# Substitutions in a minibinder against ferrous ion uptake protein A

The target is ferrous ion uptake protein A from the Terrabacteria group.

Target sequence: MTLDQTKPGQTFLIRSIDDPAARLAAIRFGIAEGSRASCQTVLPGGPVVVRKGKQEMALGRSLAHRITVELVEG

Starting minibinder sequence: SNEVDPEGLRRIREAILEARRAQEEGRRTGRPVDVILFISRDPEDGRFSIVDFLMDAGGRETVLRARVTRRQAAEVLQLFSDAWTPPQ

Predicted complex (target, then binder):
Amino acid sequence: MTLDQTKPGQTFLIRSIDDPAARLAAIRFGIAEGSRASCQTVLPGGPVVVRKGKQEMALGRSLAHRITVELVEG
Amino acid sequence: SNEVDPEGLRRIREAILEARRAQEEGRRTGRPVDVILFISRDPEDGRFSIVDFLMDAGGRETVLRARVTRRQAAEVLQLFSDAWTPPQ
């Protein structure tokens, strides 16, 4: 599934970050393939907010759709 | 010094609004605009946040960073969210 399809409170593993813009985000946010993060908020029709520790990242829906994740049981 | 960066903050606010315009143009022309806003706690002084803004619009990259108060960071996130509220 893709990051834009997650719901608040779900935890997931990052499976694929092939897109160049997504890779830049991964470097700055400190995520790599296999990293664990959680969906903090999905703004109605707007950005997806992801939390990892004390960091928040807001991505536009288009970029979030190009990041593959695997839900893990929380 | 551990002061806010008002010029950096202004540039980020302006870039968010520019990114909205580029997104609307890109939607019409089929050219995606990718934007990311990061907000993190300043590791040296917890009274401040670090805001990073990244945009890629048709291969043109914009990367901006500013140290701001935590309140200012929340205001930037709100501005980003408002700018990315989809049209009807």
């Amino acid at each position: 599934m893709t990051l834009d399809q997650t719901k608040p409170g779900q935890t997931f593993l990052i499976r694929s970050i092939d897109d160049p813009a997504a890779r830049l985000a991964a470097i700055r946010f400190g995520i790599a393939e296999g990293s664990r993060a959680s969906c903090q908020t999905v703004l109605p029709g707007g950005p997806v907010v992801v939390r990892k520790g004390k960091q928040e990242m807001a991505l536009g829906r288009s970029l979030a759709h190009r990041i593959t994740v695997e839900l893990v049981e929380g | 010094s551990n002061e806010v960066d008002p010029e950096g903050l202004r540039r980020i606010r302006e870039a968010i609004l520019e990114a909205r315009r580029a997104q609307e143009e890109g939607r019409r022309t089929g050219r995606p605009v990718d934007v990311i806003l990061f907000i993190s706690r300043d590791p040296e002084d917890g009274r401040f946040s670090i805001v990073d803004f990244l945009m890629d619009a048709g291969g043109r990259e914009t990367v901006l960073r500013a140290r701001v108060t935590r309140r200012q960071a929340a205001e930037v996130l709100q501005l980003f969210s408002d700018a990315w509220t989809p049209p009807q």

All structures here are computed models, and every effect on binding is predicted from them rather than measured.

## 1. I39E

The I39E design is expected to be a weaker binder than the starting sequence. Binder Ile39 lies in strand 1 and forms a backbone hydrogen bond with target Glu56. The glutamate variant cannot be placed reliably on the target, so its contacts are unknown. Glutamate retains the backbone groups needed for that bond, which suggests a side-chain cause, such as repulsion from target Glu56 or the loss of a branched residue that favors a strand.

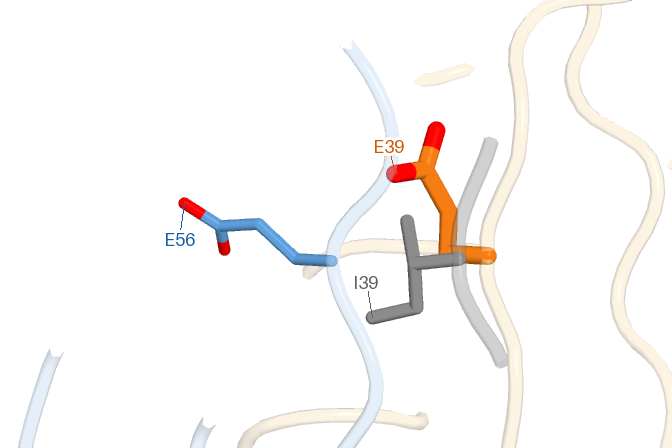
I39E is shown with target Glu56, with the old side chain in gray, the new one in orange and the target residue in blue. Each close-up shows one of several predicted models, with close polar atoms joined by dashes; the discussion ignores those that don't recur across predictions.

## 2. L37F+W84N

Combining L37F+W84N leaves predicted binding about level with the starting design, which remains the running best. In strand 1, binder Phe37 keeps the backbone hydrogen bond that leucine makes with target Ala58 and also packs against that residue. In helix 2, binder Asn84 contacts target Pro47, as tryptophan does. Both substitutions may be neutral, or their effects may cancel.

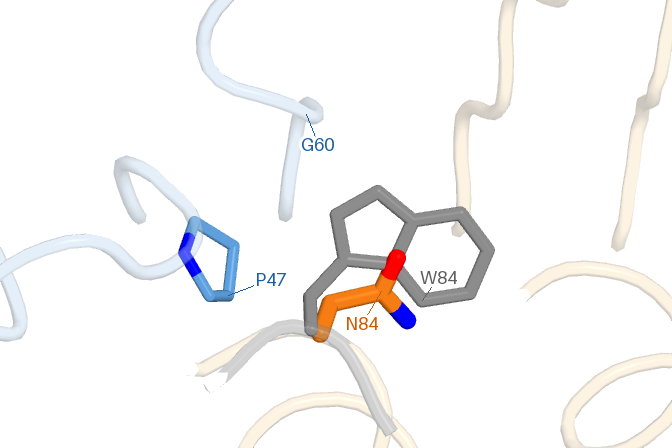
The W84N substitution is shown with target Pro47 and Gly60.

## 3. L77Y+W84Y

The pair L77Y+W84Y ranks worse than the running best. Both positions belong to binder helix 2, where Leu77 only grazes target Glu56 and Ala58, and Trp84 rests on target Pro47. The double tyrosine variant yields no dependable bound model. A bulky ring at position 77 may crowd the interface, but neither substitution is tested alone and the cause stays open.

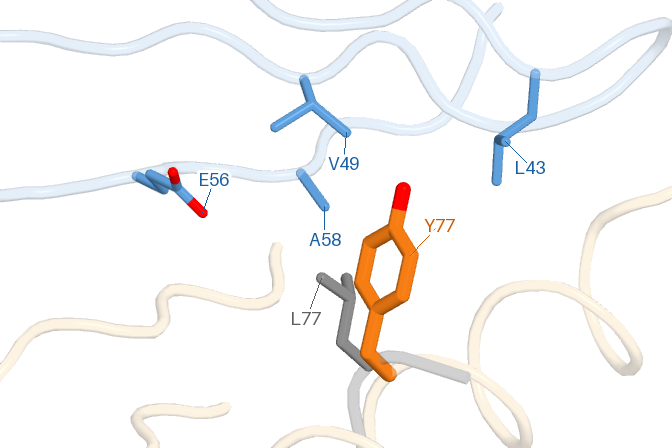
The L77Y substitution is shown with target Leu43, Val49, Glu56 and Ala58.

## 4. F80L

F80L is predicted to leave binding essentially unchanged. Binder Phe80, in helix 2, lies against target Pro47 and Ala58, whereas the smaller leucine retains only a marginal contact with Ala58. The reduced packing has no evident cost, suggesting that the aromatic ring is dispensable in this design.

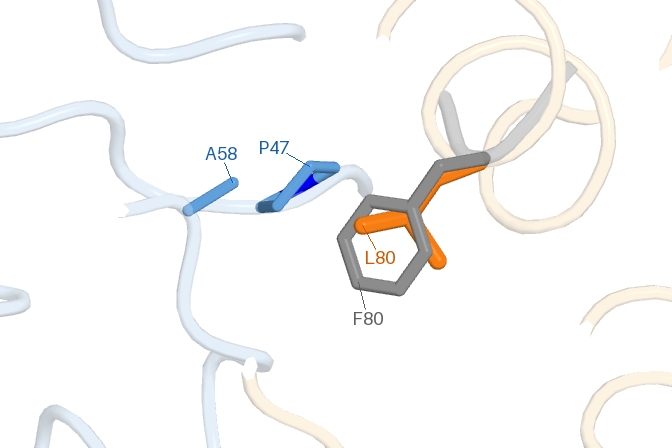
F80L is shown with target Pro47 and Ala58.

## 5. F80I

With F80I, the design ranks about the same as the running best. Isoleucine preserves the contacts of binder Phe80 with target Pro47 and Ala58. Elsewhere, binder Phe38 trades a contact with target Ala25 for one with Gln55. Position 80 appears to accept several hydrophobic shapes, and the running best keeps its phenylalanine.

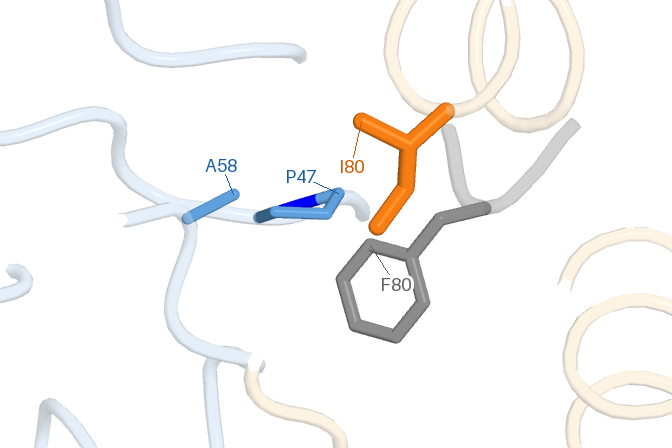
F80I is shown with target Pro47 and Ala58.

## 6. I39H

I39H is predicted to diminish binding. The original isoleucine pairs its backbone with target Glu56, while the histidine variant has no trustworthy placement on the target. Histidine is mostly uncharged at neutral pH, so charge repulsion cannot explain both substitutions at this position. A likelier shared cause is that the hydrophobic, β-branched isoleucine helps hold binder strand 1 in shape for pairing.

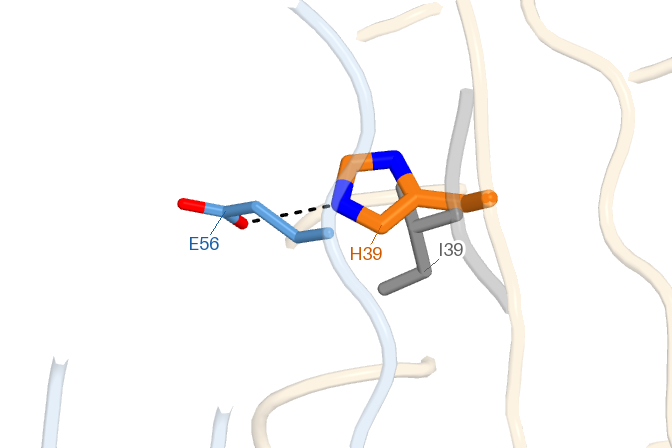
I39H is shown with target Glu56.

## 7. S81L

The S81L design is expected to be a far stronger binder and becomes the running best. Binder Ser81, in helix 2, hardly reaches target Leu43 and Pro47. Leucine packs against both and extends to target Val49, while binder Thr85 gains a contact with target Gly46.

Target Leu43, Pro47 and Val49 form a nonpolar patch that a short, polar serine is poorly suited to cover. Leucine probably fills the space above it and shields it from water, adding hydrophobic packing beside the paired strands.

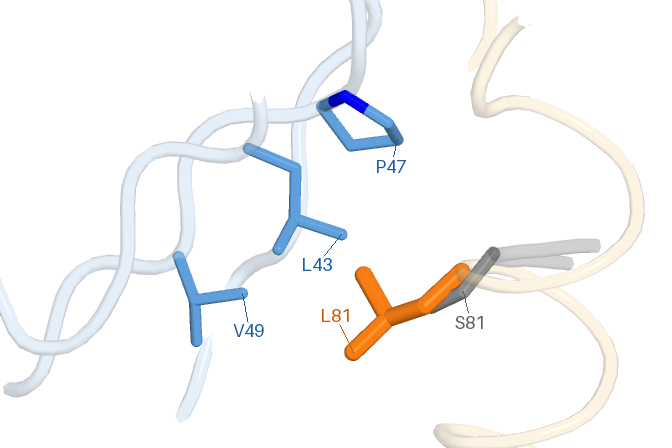
S81L is shown with target Leu43, Pro47 and Val49.

## 8. F38R

Adding F38R is predicted to boost binding, and it joins S81L in the running best. Binder Phe38, in strand 1, contacts target Ala25, Arg28, Phe29 and Met57; arginine keeps only Phe29 and Met57. Around it, binder Ile36 gains packing with target Phe29 and Leu59, and binder Leu54 also meets Phe29. A close approach between two positive residues, binder Arg41 and target Lys54, disappears.

The aliphatic stem of arginine can lie on a nonpolar surface while its charged tip stays solvated. The benefit may come from neighbors settling more closely once the rigid ring is gone.

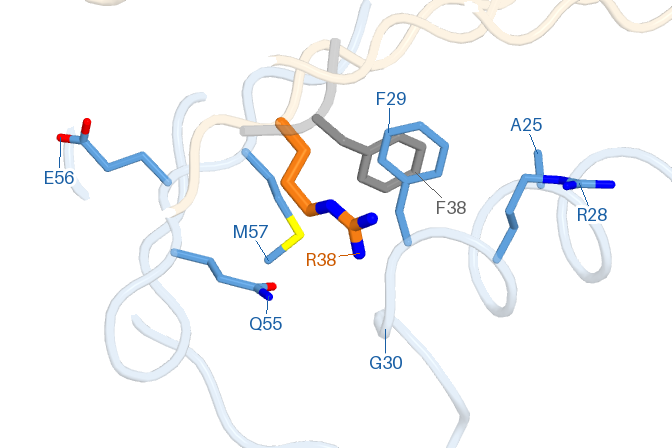
F38R is shown with target residues including Ala25, Arg28, Phe29 and Met57.

## 9. T85L+P86L

The design carrying T85L+P86L ranks far worse than the running best. In the binder loop after helix 2, Thr85 contacts target Leu43 and Gly46, and Pro86 sits against target Gly45. Leu85 holds only the Leu43 contact, and Leu86 makes no persistent contact. Binder Ile36 also loses its packing with target Leu59.

Glycines expose their backbone to close approach, which may suit compact residues better than two leucines. The paired change does not show how much of the loss belongs to each.

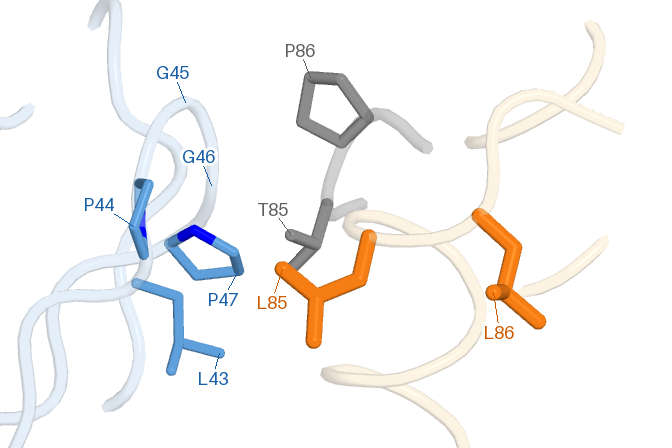
T85L+P86L is shown with the target segment from Leu43 to Pro47.

## 10. P86A

P86A alone is expected to give a weaker binder. Alanine, like leucine at this loop position, fails to maintain the contact of binder Pro86 with target Gly45. Since both a small and a large replacement lose it, size alone is an unlikely explanation. The proline ring probably supplies a packing surface while restraining the binder's tail.

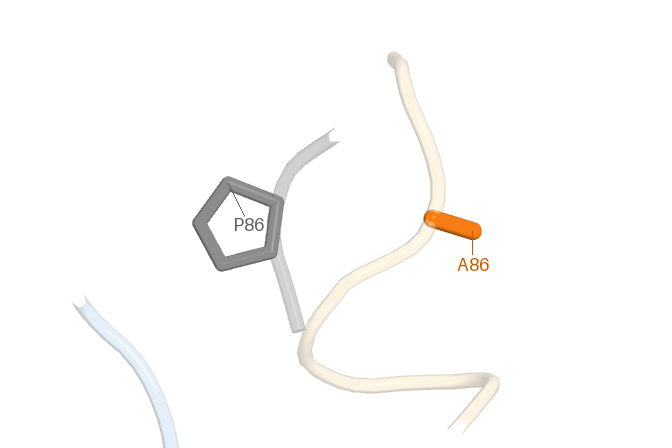
P86A is shown with the old binder overlaid on the new pose and no target residue near enough to draw.

## 11. D56R+W84M

Together, D56R+W84M rank better, and both are carried forward with S81L and F38R. In binder strand 2, Asp56 skims target Ala21, and arginine makes similarly faint contact with Ala21 and Ala25. In helix 2, Met84 takes over the packing of tryptophan against target Pro47. Binder Arg38 gains a hydrogen bond to the backbone of target Phe29, while binder Thr85 loses contact with target Leu43.

The new hydrogen bond may contribute, as may the flexibility of methionine. The direct contacts change little, however, and neither substitution can be credited alone.

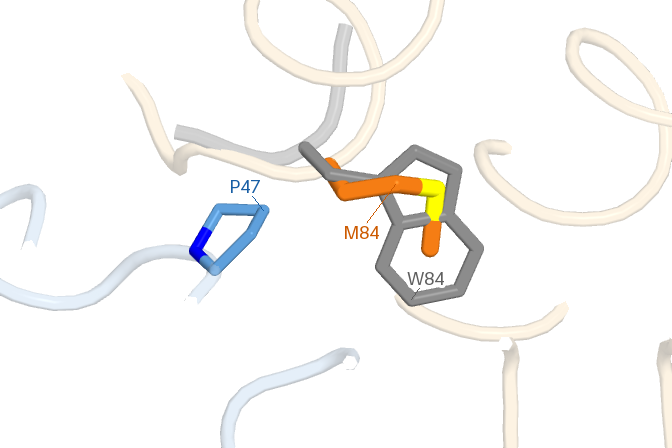
The W84M substitution is shown with target Pro47.

## 12. V33M

Predicted binding holds steady with V33M, and the running best is unchanged. Binder Val33, in the loop before strand 1, has only a glancing contact with target Ser62. Met33 forms a hydrogen bond through its backbone to target Arg66. Such a bond at the rim likely competes with water and may bring little net gain.

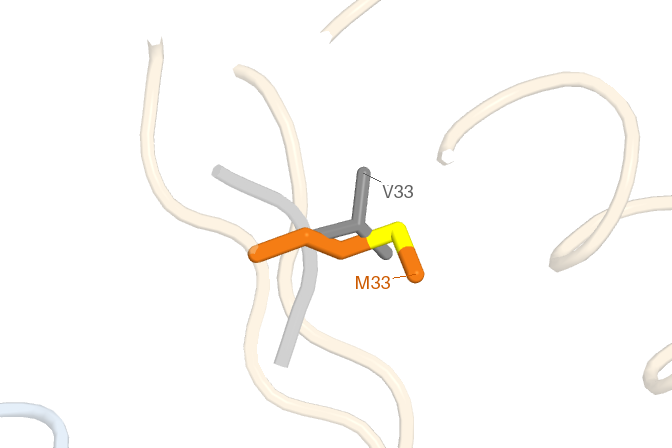
V33M is shown with no target residue close enough to be included.

## 13. M84L

The M84L design ranks on a par with the running best, so Met84 stays. Leucine packs against target Pro47 from binder helix 2, just as methionine does. Tryptophan and asparagine also reach this proline in earlier designs, suggesting that the contact places few demands on side-chain shape.

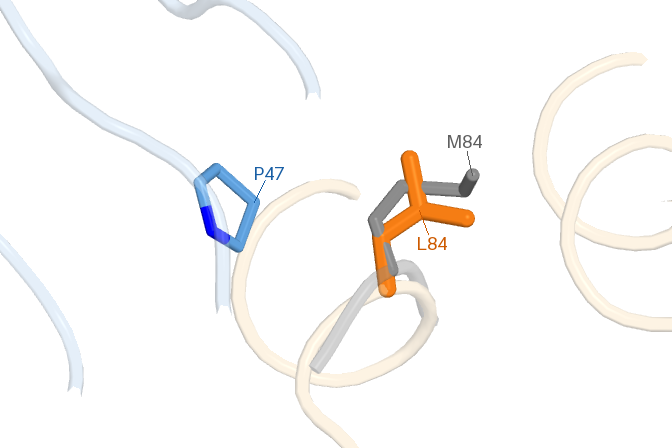
M84L is shown with target Pro47.

## 14. L37W+L81Y

L37W+L81Y is predicted to diminish binding sharply. Binder Trp37 preserves the strand 1 backbone bond with target Ala58, and binder Ile39 gains packing against target Glu56. In helix 2, Tyr81 still contacts target Leu43 and Val49 but loses the Pro47 contact that leucine makes.

A long, flat ring with a polar hydroxyl may fit this nonpolar patch poorly, consistent with the sensitivity of position 81 in design 7. The bulk of Trp37 could also be responsible, since the two changes are not separated.

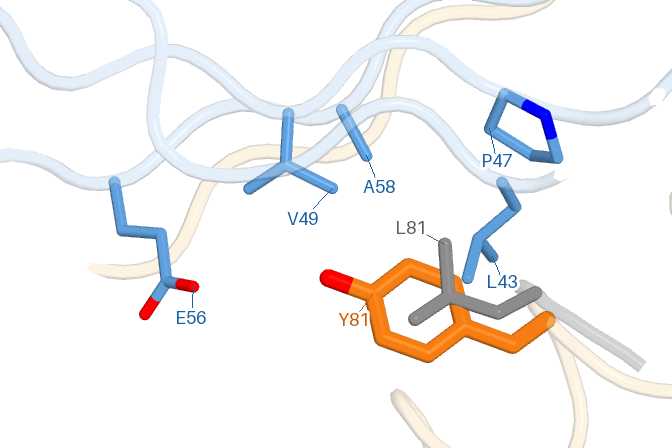
The L81Y substitution is shown with target Leu43, Pro47, Val49, Glu56 and Ala58.

## 15. D34Y+D52E

The D34Y+D52E design is expected to bind about as well as the running best and is not carried forward. Binder Asp34, in strand 1, forms a salt bridge with target Arg66 and contacts Leu63, but lies near the like charge of target Asp19. Tyrosine hydrogen-bonds to Asp19 and spreads across target Asp19, Ala21, Ala22, Ser62, Leu63 and Arg66.

In strand 2, binder Glu52 keeps the contact of aspartate with target Phe29. Binder Arg38 adds a hydrogen bond to target Gln55, and binder Leu54 reaches target Arg28. Loss of the salt bridge may offset these additions, so a broader contact surface need not rank better.

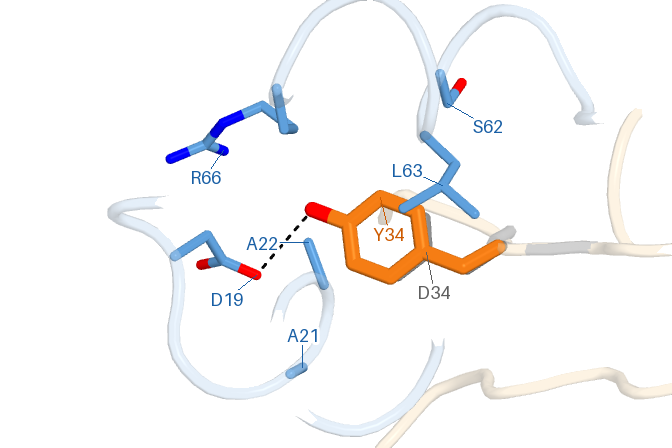
The D34Y substitution is shown with target Asp19, Ala21, Ala22, Ser62, Leu63 and Arg66.

## 16. P32T

P32T makes no appreciable difference to predicted binding and is not retained. Proline and threonine at this binder loop position both merely brush target Ser62. Unlike binder Pro86, this proline appears to contribute little to the interface.

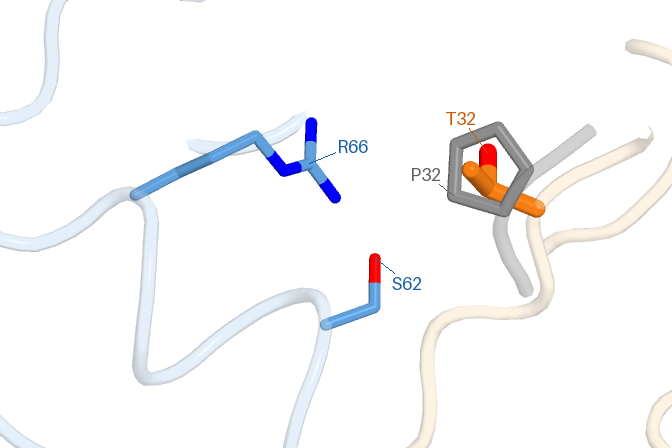
P32T is shown with target Ser62 and Arg66.

## Overall best design and target preferences

The best design overall is design 11, which carries F38R+D56R+S81L+W84M. It ranks far better than the starting design, and its interface is modeled with confidence.

Final minibinder sequence: SNEVDPEGLRRIREAILEARRAQEEGRRTGRPVDVILRISRDPEDGRFSIVDFLMRAGGRETVLRARVTRRQAAEVLQLFLDAMTPPQ

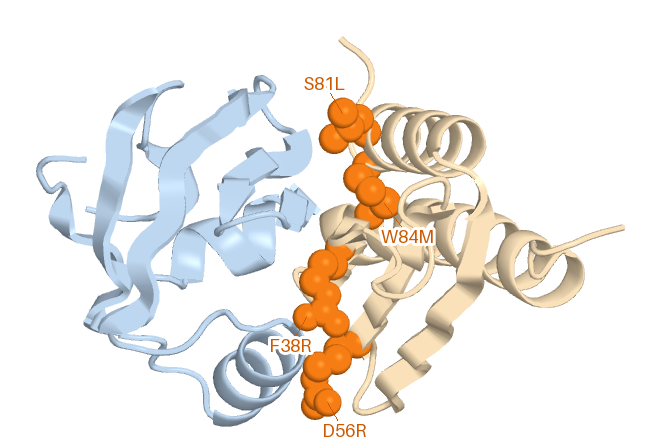
The whole final complex is shown with the target in pale blue, the binder in pale orange and the side chains that differ from the start as orange spheres.

The predictions favor a binder strand that pairs with the target backbone, with binder Val35, Leu37 and Ile39 bonded to target Gly60, Ala58 and Glu56, respectively. Position 39 does best with the hydrophobic, strand-forming isoleucine among the residues tried. Nonpolar binder Ile36 and Leu54 cover target Ala25 and Phe29. At position 38, arginine is preferred to phenylalanine, and in the final model it both packs and hydrogen-bonds. Acidic binder Asp34 and Glu61 form salt bridges with target Arg66 and Arg28.

The clearest predicted gain comes from leucine at binder position 81, covering target Leu43, Pro47 and Val49. Nearby positions 80 and 84 accept more than one hydrophobic side chain, while compact Thr85 and Pro86 suit target Gly46 and Gly45. Arg56 and Met84 are supported as an improvement only as a pair.

The predictions disfavor glutamate or histidine at binder position 39, serine at 81 and replacement of Pro86. They also disfavor the bulky aromatic pairs L77Y+W84Y and L37W+L81Y, and show no advantage for the extra rim contacts tried around positions 33 and 34.